Designing a nanobody against Cmr5 from Acidilobus

The target is Cmr5 from Acidilobus, a protein associated with the type III-B CRISPR (RAMP) module. The binder, a nanobody of 116 residues, is modelled against a mostly helical patch of its surface and the neighbouring loops.

Target sequence: MSYEVLGGIIDVLISHINSLERSEKRIKDTESPSAIASIMLYKSWKASLLKITAKAKETYEEAKRGNKLAASIDSCALADMVNNVLISSNPEDPVFMELRPVLTYLKDIALASCSPDLQPTIQP

Starting nanobody: QLQLVESGGGLVQAGGSLRLSCTASGSGYDMGWFRQGPGKEREFVAYIYYPTGFMYYADSVKGRFTISRDNAKNTLYLQMNSLKSEDTAVYYCAAERPGDSSSSVWGKGTRVTVSS

Folding the sequences together gives this model.
């Protein structure tokens, strides 16, 4: 299995970033407490997903170039980053509920690639 | 009309603690804390949903601030620990009927100043 799986996950993350941007822009009444809270939650998630996506793209490019050790190190950092989001997020957060499946899958894929001596190489 | 009265603001040194209170004249509201720093827009701090008690926090205050509610007293609290200069703001209590933004009410605010 190859870096194409990671590429597919990156596309899904970008789709969620775009959805959060649209959701933020649809809020008309910015004075209500619920609207302000929602805008901040969307901005916070968008920022988190942008960081994860950037690291995932770095990992993808190292794997695509055949830089197996660099891709494995990047996979460890990516797994830690995603796991920190997973453990710090409120399970009743409706944005998290929608993101949890893809973030859990990304963490598992990144962990599997984190130990280069013990894991199969992801191939094109 | 729902009435909200904030208290507990003041001057505190960085690293210090403060507890804000907001007494409501009624119950059945989603409630939260918001703040507006000098020259900034009002921003979300923490929110608690009625009736579940489910809580959200802004990333900038997670681990340092705790929202809570005493339903018997209709009082919302914000415990603020490890205060930083960037926490300097007017803090507002706000309330809204679940799912009804037209029911929203804002308090007049209480000022928190964090000195270095």
């Amino acid at each position: 299995m190859s870096y194409e799986v990671l590429g597919g996950i990156i596309d899904v993350l970008i789709s969620h970033i775009n959805s959060l941007e649209r959701s933020e822009k649809r809020i008309k009444d910015t004075e209500s407490p619920s609207a302000i809270a929602s805008i901040m939650l969307y901005k916070s998630w968008k920022a988190s997903l942008l960081k994860i996506t950037a690291k995932a793209k770095e990992t993808y490019e190292e794997a695509k170039r055949g830089n197996k050790l660099a891709a494995s190190i990047d996979s460890c950092a990516l797994a830690d980053m995603v796991n920190n989001v997973l453990i710090s997020s409120n399970p009743e957060d409706p944005v998290f509920m929608e993101l949890r499946p893809v973030l859990t899958y990304l963490k598992d894929i990144a962990l599997a690639s984190c130990s280069p001596d013990l894991q199969p190489t992801i191939q094109p | 009309q729902l009435q909200l009265v904030e208290s507990g603001g003041g001057l505190v040194q960085a690293g210090g603690s403060l507890r804000l209170s907001c007494t409501a004249s009624g119950s059945g509201y989603d409630m939260g804390w918001f703040r507006q720093g000098p020259g900034k827009e009002r921003e979300f701090v923490a929110y608690i949903y009625y009736p579940t008690g489910f809580m959200y926090y802004a990333d900038s205050v997670k681990g340092r601030f705790t929202i809570s509610r005493d339903n018997a007293k209709n009082t919302l609290y914000l415990q603020m620990n490890s205060l930083k200069s960037e926490d300097t703001a007017v803090y507002y209590c706000a309330a809204e009927r679940p799912g009804d933004s037209s029911s929203s009410v804002w308090g007049k605010g209480t000022r928190v100043t964090v000195s270095s």

Numbering runs sequentially along each chain and follows no antibody scheme. At the start, target P33 is surrounded by binder F34, Y47, A94, E96, S104 and W106, and binder E96 hydrogen-bonds to target S34. Binder F44 rests on target A37 and M40, while binder F54 reaches the target loop bearing N90, E92 and D93. All structures and outcomes here are computed, and none has been confirmed by experiment. Each variant is made from, and compared with, the best design so far, called the working design.

1. Changing F to K at position 54 and Y to R at position 56 is predicted to weaken binding. Binder F54 lies against target N90, E92 and D93, and binder Y56 against target L41 and D93. Positive charges might seem suited to this acidic loop, but the variant cannot be placed reliably, which suggests that ring packing matters more here.

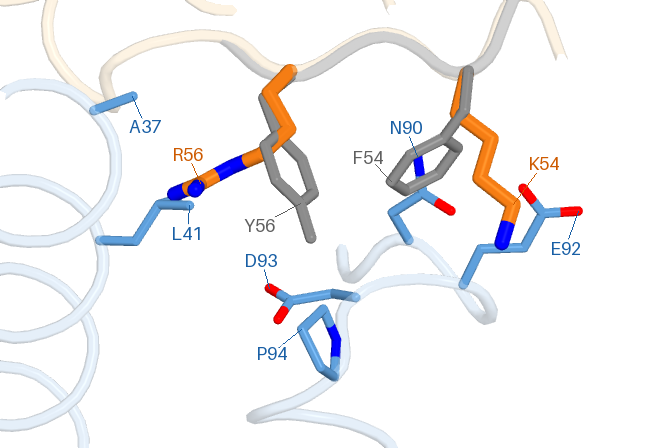
F to K at position 54 and Y to R at position 56, overlaid on the earlier pose near target L41, N90, E92 and D93, with old side chains gray, new ones orange and target residues blue. Throughout, dashed lines are the polar contacts of just the one model drawn; the text counts only contacts that most of the models share.

2. For Y to L at position 47 with S to G at position 101, predicted binding is lower. Binder Y47 sits against target P33, whereas binder S101 only grazes target D29 and S32. Losing the ring beside the proline is a plausible cause, but the variant has no dependable pose to show it.

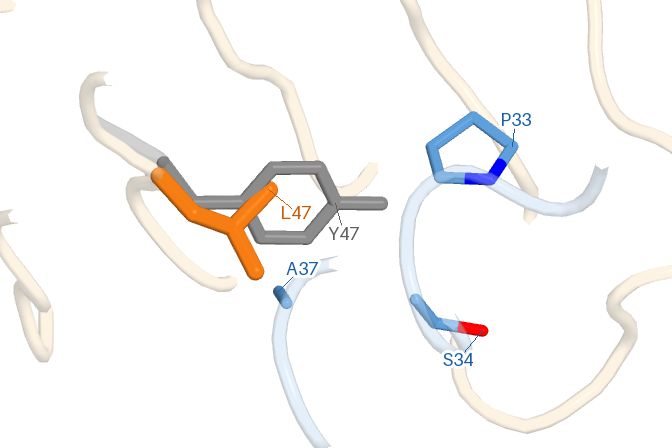
Y to L at position 47, beside target P33, S34 and A37.

3. The variant with A to E at position 94 and S to N at position 101 is expected to bind worse. Its placement is uncertain. Binder A94 touches target P33, so a longer, charged side chain may fit poorly in that largely nonpolar cluster, although the edit at 101 could also contribute.

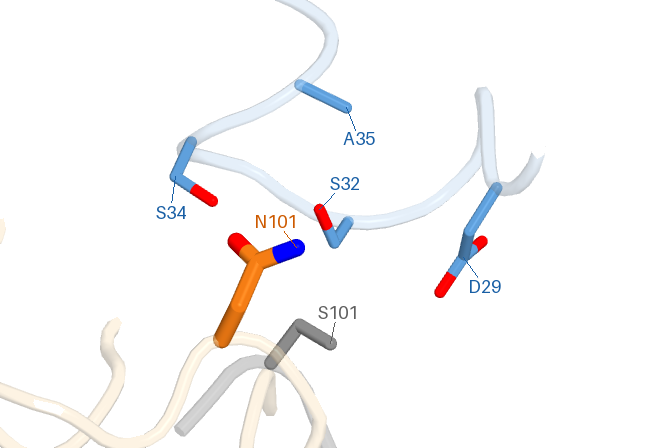
S to N at position 101, overlaid on the earlier pose near target D29, S32, S34 and A35.

4. With M to K at position 55 and E to D at position 96, the binder is predicted to be far tighter, and this variant becomes the working design. The shorter D96 keeps the hydrogen bonds to the backbone and side chain of target S34 and now packs against it too. Binder Y47 also reaches target S34, and binder Y49 gains hydrogen bonds to target S38. This seems to outweigh the loss of hydrogen bonds from the backbone at binder 55 to target N90 and from binder D59 to target S44. Neither edit can be credited alone.

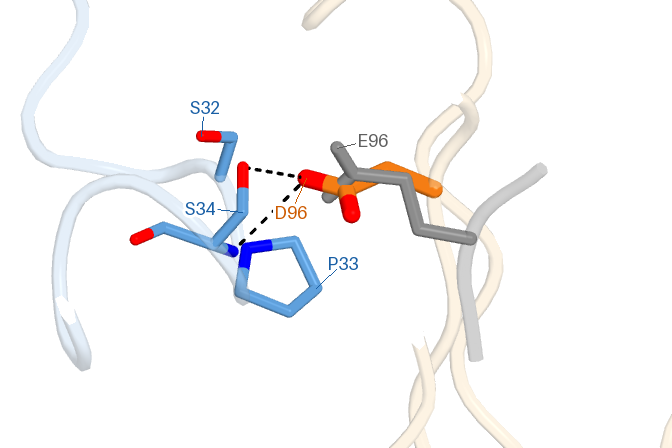
E to D at position 96, beside target S32, P33 and S34.

5. Changing Y to R at position 49 and D to E at position 96 weakens predicted binding. R49 gives up the tyrosine's hydrogen bonds to target S38 and finds no lasting partner. E96 bonds to the side chain of target S34 but no longer to its backbone. The losses spread, as binder Y47 leaves target S34 and binder F54 leaves target L41 and P94.

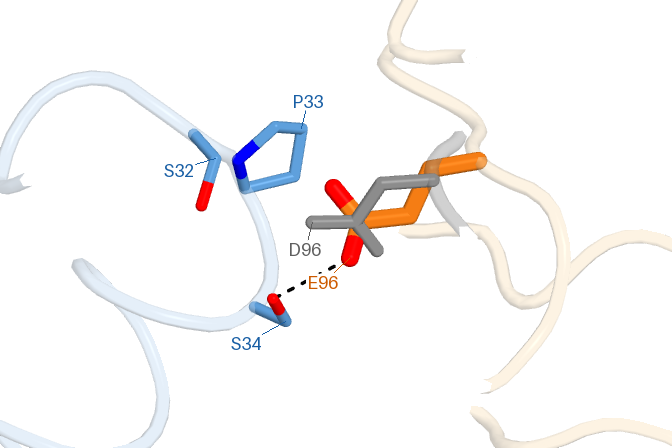
D to E at position 96, beside target S32, P33 and S34.

6. For Y to K at position 47 with F to V at position 54, computed binding is lower. K47 hydrogen-bonds to target S34 but lacks the ring's packing across target P33, S34 and A37. V54 reaches only target E92, where phenylalanine also covers L41, N90, D93 and P94. The nanobody shifts, and new contacts such as binder F44 with target L41 apparently do not compensate.

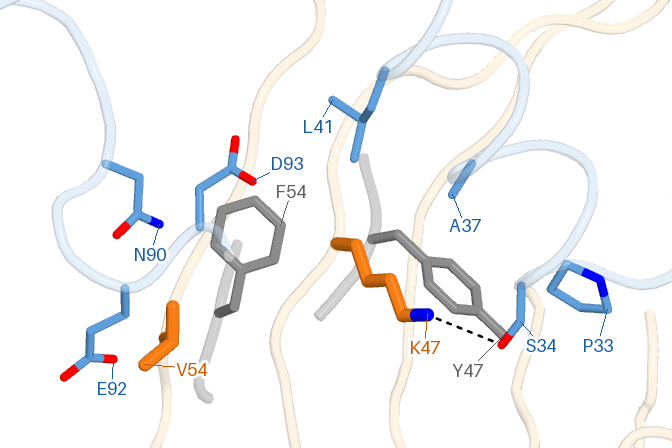
Y to K at position 47 and F to V at position 54, with target P33, S34, A37, L41 and E92.

7. The variant with S to M at both positions 101 and 104 is expected to bind far worse. In the working design, binder S101 hydrogen-bonds to target D29 and binder S104 lies against target P33. Methionine has no hydroxyl and needs more room. Either could matter, but no reliable pose emerges to tell them apart.

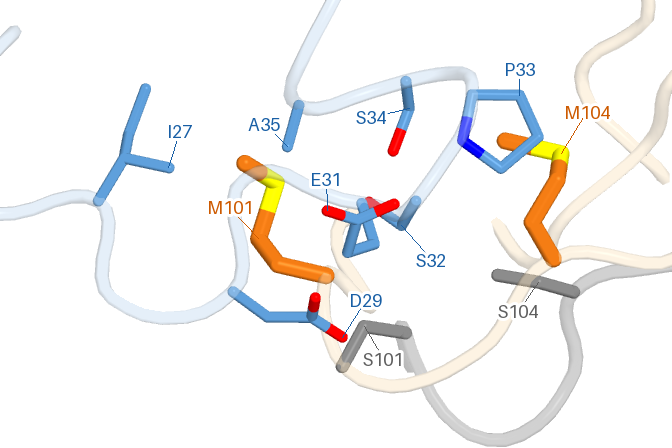
S to M at positions 101 and 104, overlaid on the earlier pose near target D29, S32 and P33.

8. With Y to I at position 49 and S to K at position 101, the binder is modelled as looser than the working design. I49 cannot make the side-chain hydrogen bonds to target S38 and holds no other contact. K101 touches target D29 but, despite the opposite charges, loses the hydrogen bond. Binder F54 also comes away from target L41, and binder Y56 from target M40.

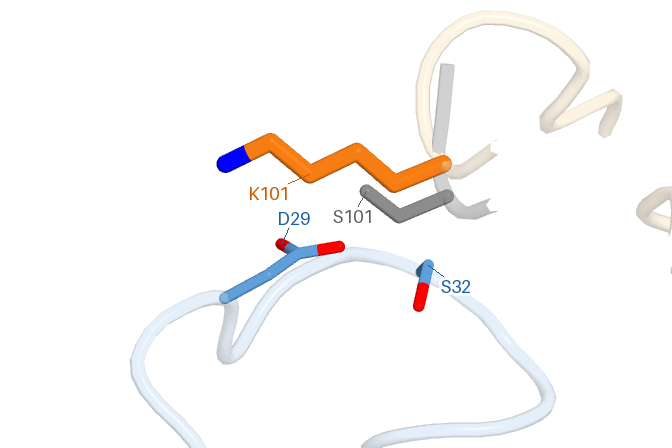
S to K at position 101, beside target D29 and S32.

9. Changing Y to W at position 49 and G to E at position 53 is predicted to strengthen binding, and both edits carry forward. W49 trades the hydrogen bonds to target S38 for packing against target A37, while position 53 only brushes target E92, before and after. An aromatic ring at 49 seems able to stay on this helix where arginine and isoleucine do not, though E53 may share in the gain.

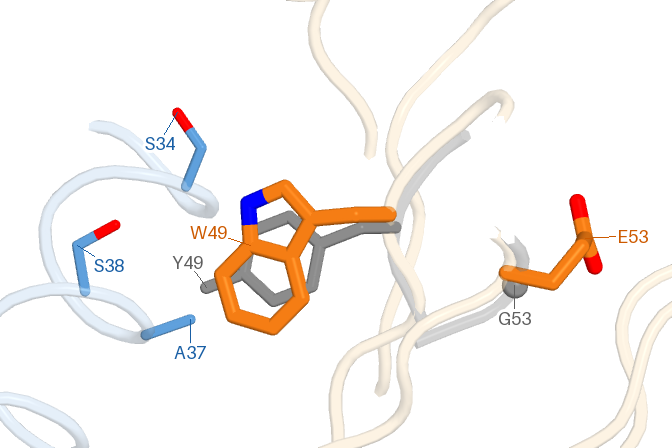
Y to W at position 49 and G to E at position 53, with target S34, A37 and S38.

10. For E to M at position 53 with D to G at position 96, predicted binding is lower. Position 53 remains marginal, but glycine at 96 loses the hydrogen bonds and packing with target S34, making it the likelier cause. Contacts gained by binder S101 with target D29 and by binder W106 with target I36 do not seem to make up for it.

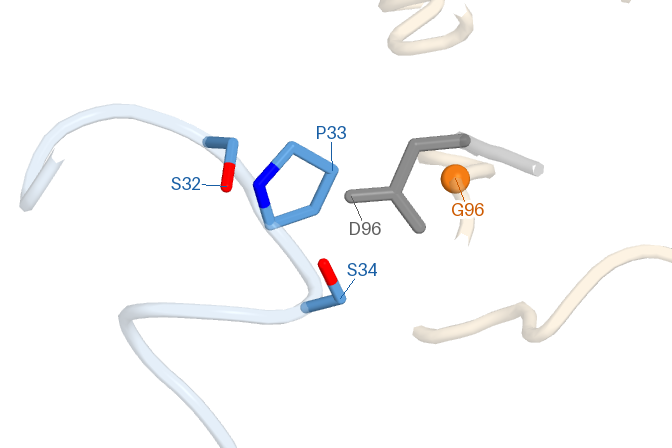
D to G at position 96, beside target S32, P33 and S34.

11. The variant with D to L at position 96 and S to T at position 101 is expected to bind far worse, and it has no trustworthy pose. Leucine resembles aspartate in shape, but its side chain cannot accept hydrogen bonds from target S34. That probably matters more than the mild edit at 101, where serine scarcely meets the target.

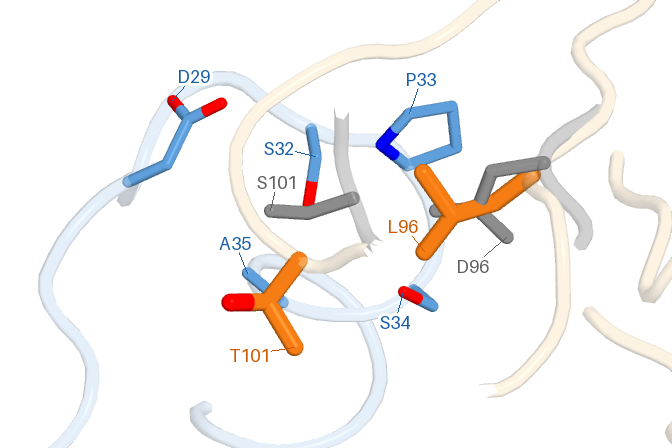
D to L at position 96 and S to T at position 101, overlaid on the earlier pose near target D29, S32, P33 and S34.

12. With D to E at position 96 and S to P at position 101, the binder is predicted to be tighter, and both edits join the working design. E96 hydrogen-bonds to target S32 and the backbone of target S34, whose side chain now bonds to binder D30 and Y47. P101 settles against target T30 and may stiffen its own loop. The same edit at 96 appears in the weaker variant 5, so the preferred length of this acid may depend on its surroundings.

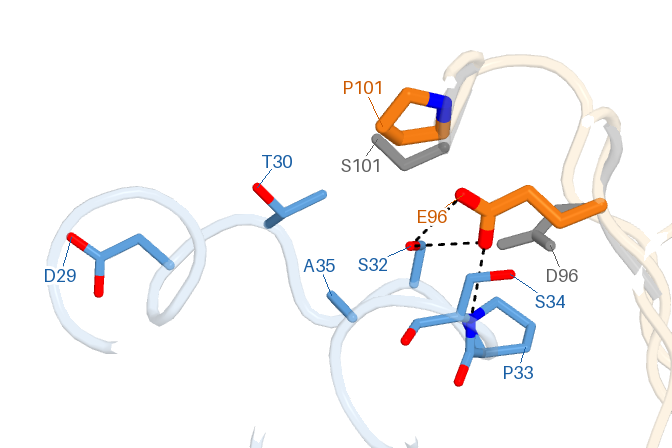
D to E at position 96 and S to P at position 101, with target T30, S32, P33 and S34.

13. Changing F to W at position 54 and Y to H at position 56 weakens modelled binding. Although larger, W54 loses target E92 and P94 while keeping L41, N90 and D93. H56 still lies against target M40 and L41 but lacks the hydrogen bond to the M40 backbone. Simply being aromatic appears insufficient for this pair of positions.

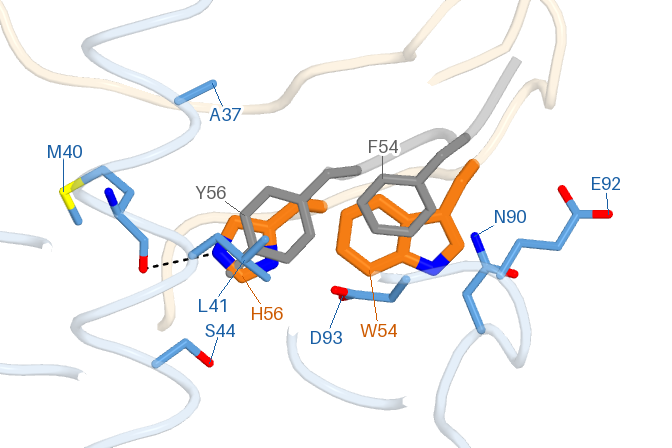
F to W at position 54 and Y to H at position 56, with target M40, L41, N90, E92 and D93.

14. For Y to M at position 47 with Y to H at position 56, expected binding is lower. M47 touches target S34 and A37 but loses target P33 and the hydrogen bonds to S34. H56 again misses the bond to the backbone of target M40, and binder E96 stops packing against target S34. The tyrosines probably contribute through their hydroxyls as well as their rings.

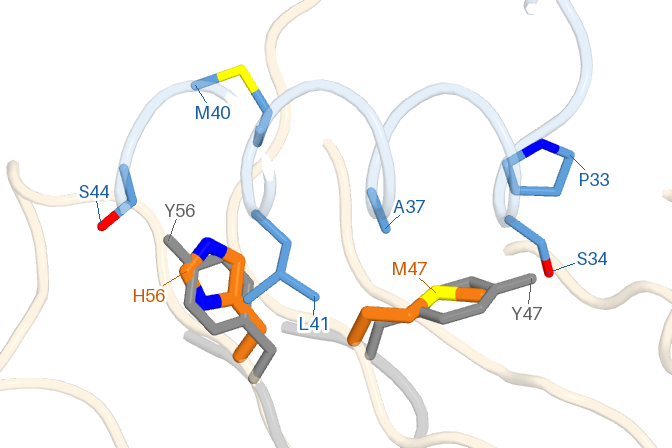
Y to M at position 47 and Y to H at position 56, with target P33, S34, A37, M40 and L41.

15. The variant with E to K at position 53 and E to T at position 96 is predicted to bind worse. Reversing the charge at 53 leaves only the same faint contact with target E92. T96 touches target S34 but seems too short to keep the hydrogen bonds to target S32 and the S34 backbone. Binder Y47 also loses its bond to the side chain of target S34.

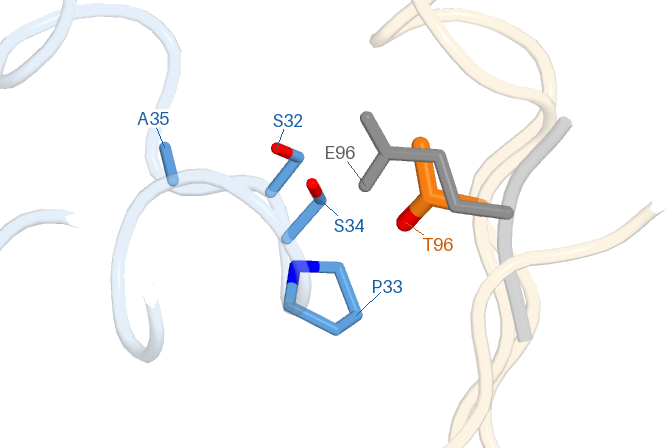
E to T at position 96, beside target S32, P33, S34 and A35.

16. With F to Y at position 54 and P to Y at position 101, the binder is computed to be far looser. Y54 keeps target L41 and N90 but loses E92, D93 and P94, perhaps because the added hydroxyl fits poorly there. Y101 extends from target T30 to S32 and A35, but gives up proline's rigidity. Wider contact at one position is no guarantee of a better interface.

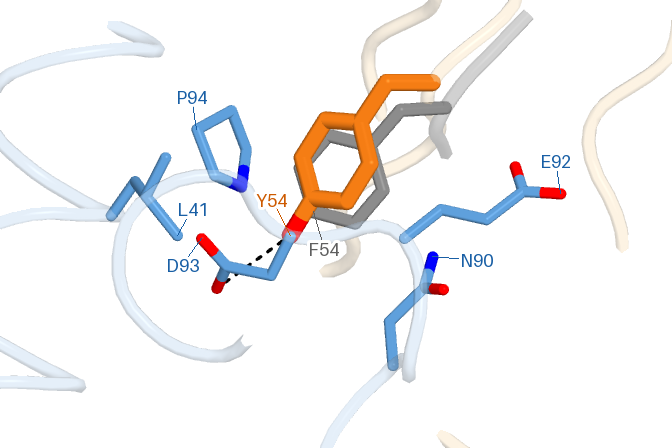
F to Y at position 54, beside target L41, N90, E92, D93 and P94.

17. Changing Y to V at position 47 and A to Y at position 95 is predicted to weaken binding greatly. V47 retains only target A37, losing P33 and all packing and hydrogen bonding with S34. Position 95 hardly meets target P33 in either form, so the contacts do not reveal whether its added bulk plays a part.

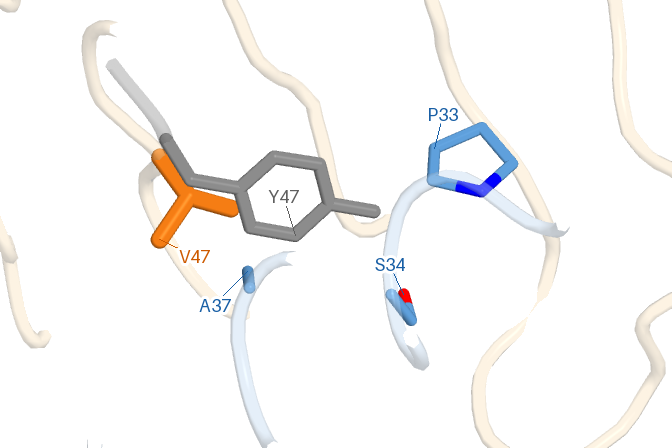
Y to V at position 47, beside target P33, S34 and A37.

The best design overall is variant 12, which has a confidently modelled interface and is predicted to bind far better than the start. It carries Y to W at position 49, G to E at position 53, M to K at position 55 and S to P at position 101. Position 96 has returned to its original glutamate.

Final nanobody: QLQLVESGGGLVQAGGSLRLSCTASGSGYDMGWFRQGPGKEREFVAYIWYPTEFKYYADSVKGRFTISRDNAKNTLYLQMNSLKSEDTAVYYCAAERPGDPSSSVWGKGTRVTVSS

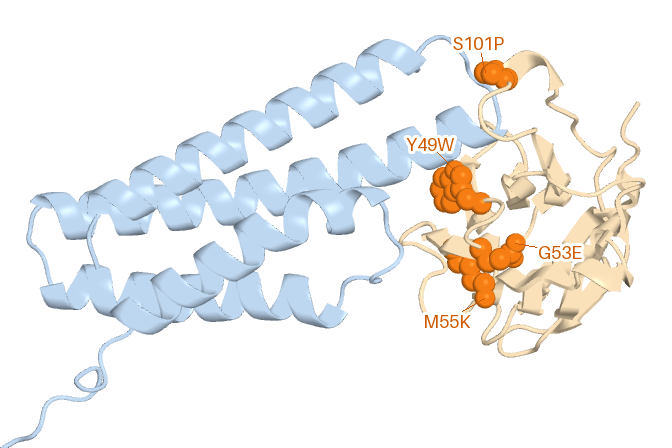
The whole final complex, with the target pale blue, the binder pale orange and the side chains that differ from the start as orange spheres.

The predictions favor a binder that encloses target P33 and offers hydrogen bonds to the serines on either side. Binder F34, Y47, A94, S104 and W106 form the enclosure, and variants that enlarge 94 or 104 fare worse. Position 96 favors an acid, D or E, that reaches the backbone of target S34. Position 47 favors tyrosine, which combines packing with hydrogen bonding.

Along the target helix, the favored binder keeps F44 against target A37 and M40, an aromatic ring at 49, and a tyrosine at 56 that bonds to the backbone of target M40. Phenylalanine at 54 best spans target L41 and the stretch from N90 to P94. Proline at 101 is favored together with E96, while binder E53 and K55 have no clear contact role.

Because the edits come in pairs, these preferences are inferences. On that footing, the predictions argue against removing the acid at 96, replacing the rings at 47, 49, 54 or 56 with aliphatic or positively charged side chains, and assuming that one aromatic residue can stand in for another at 54 or 56.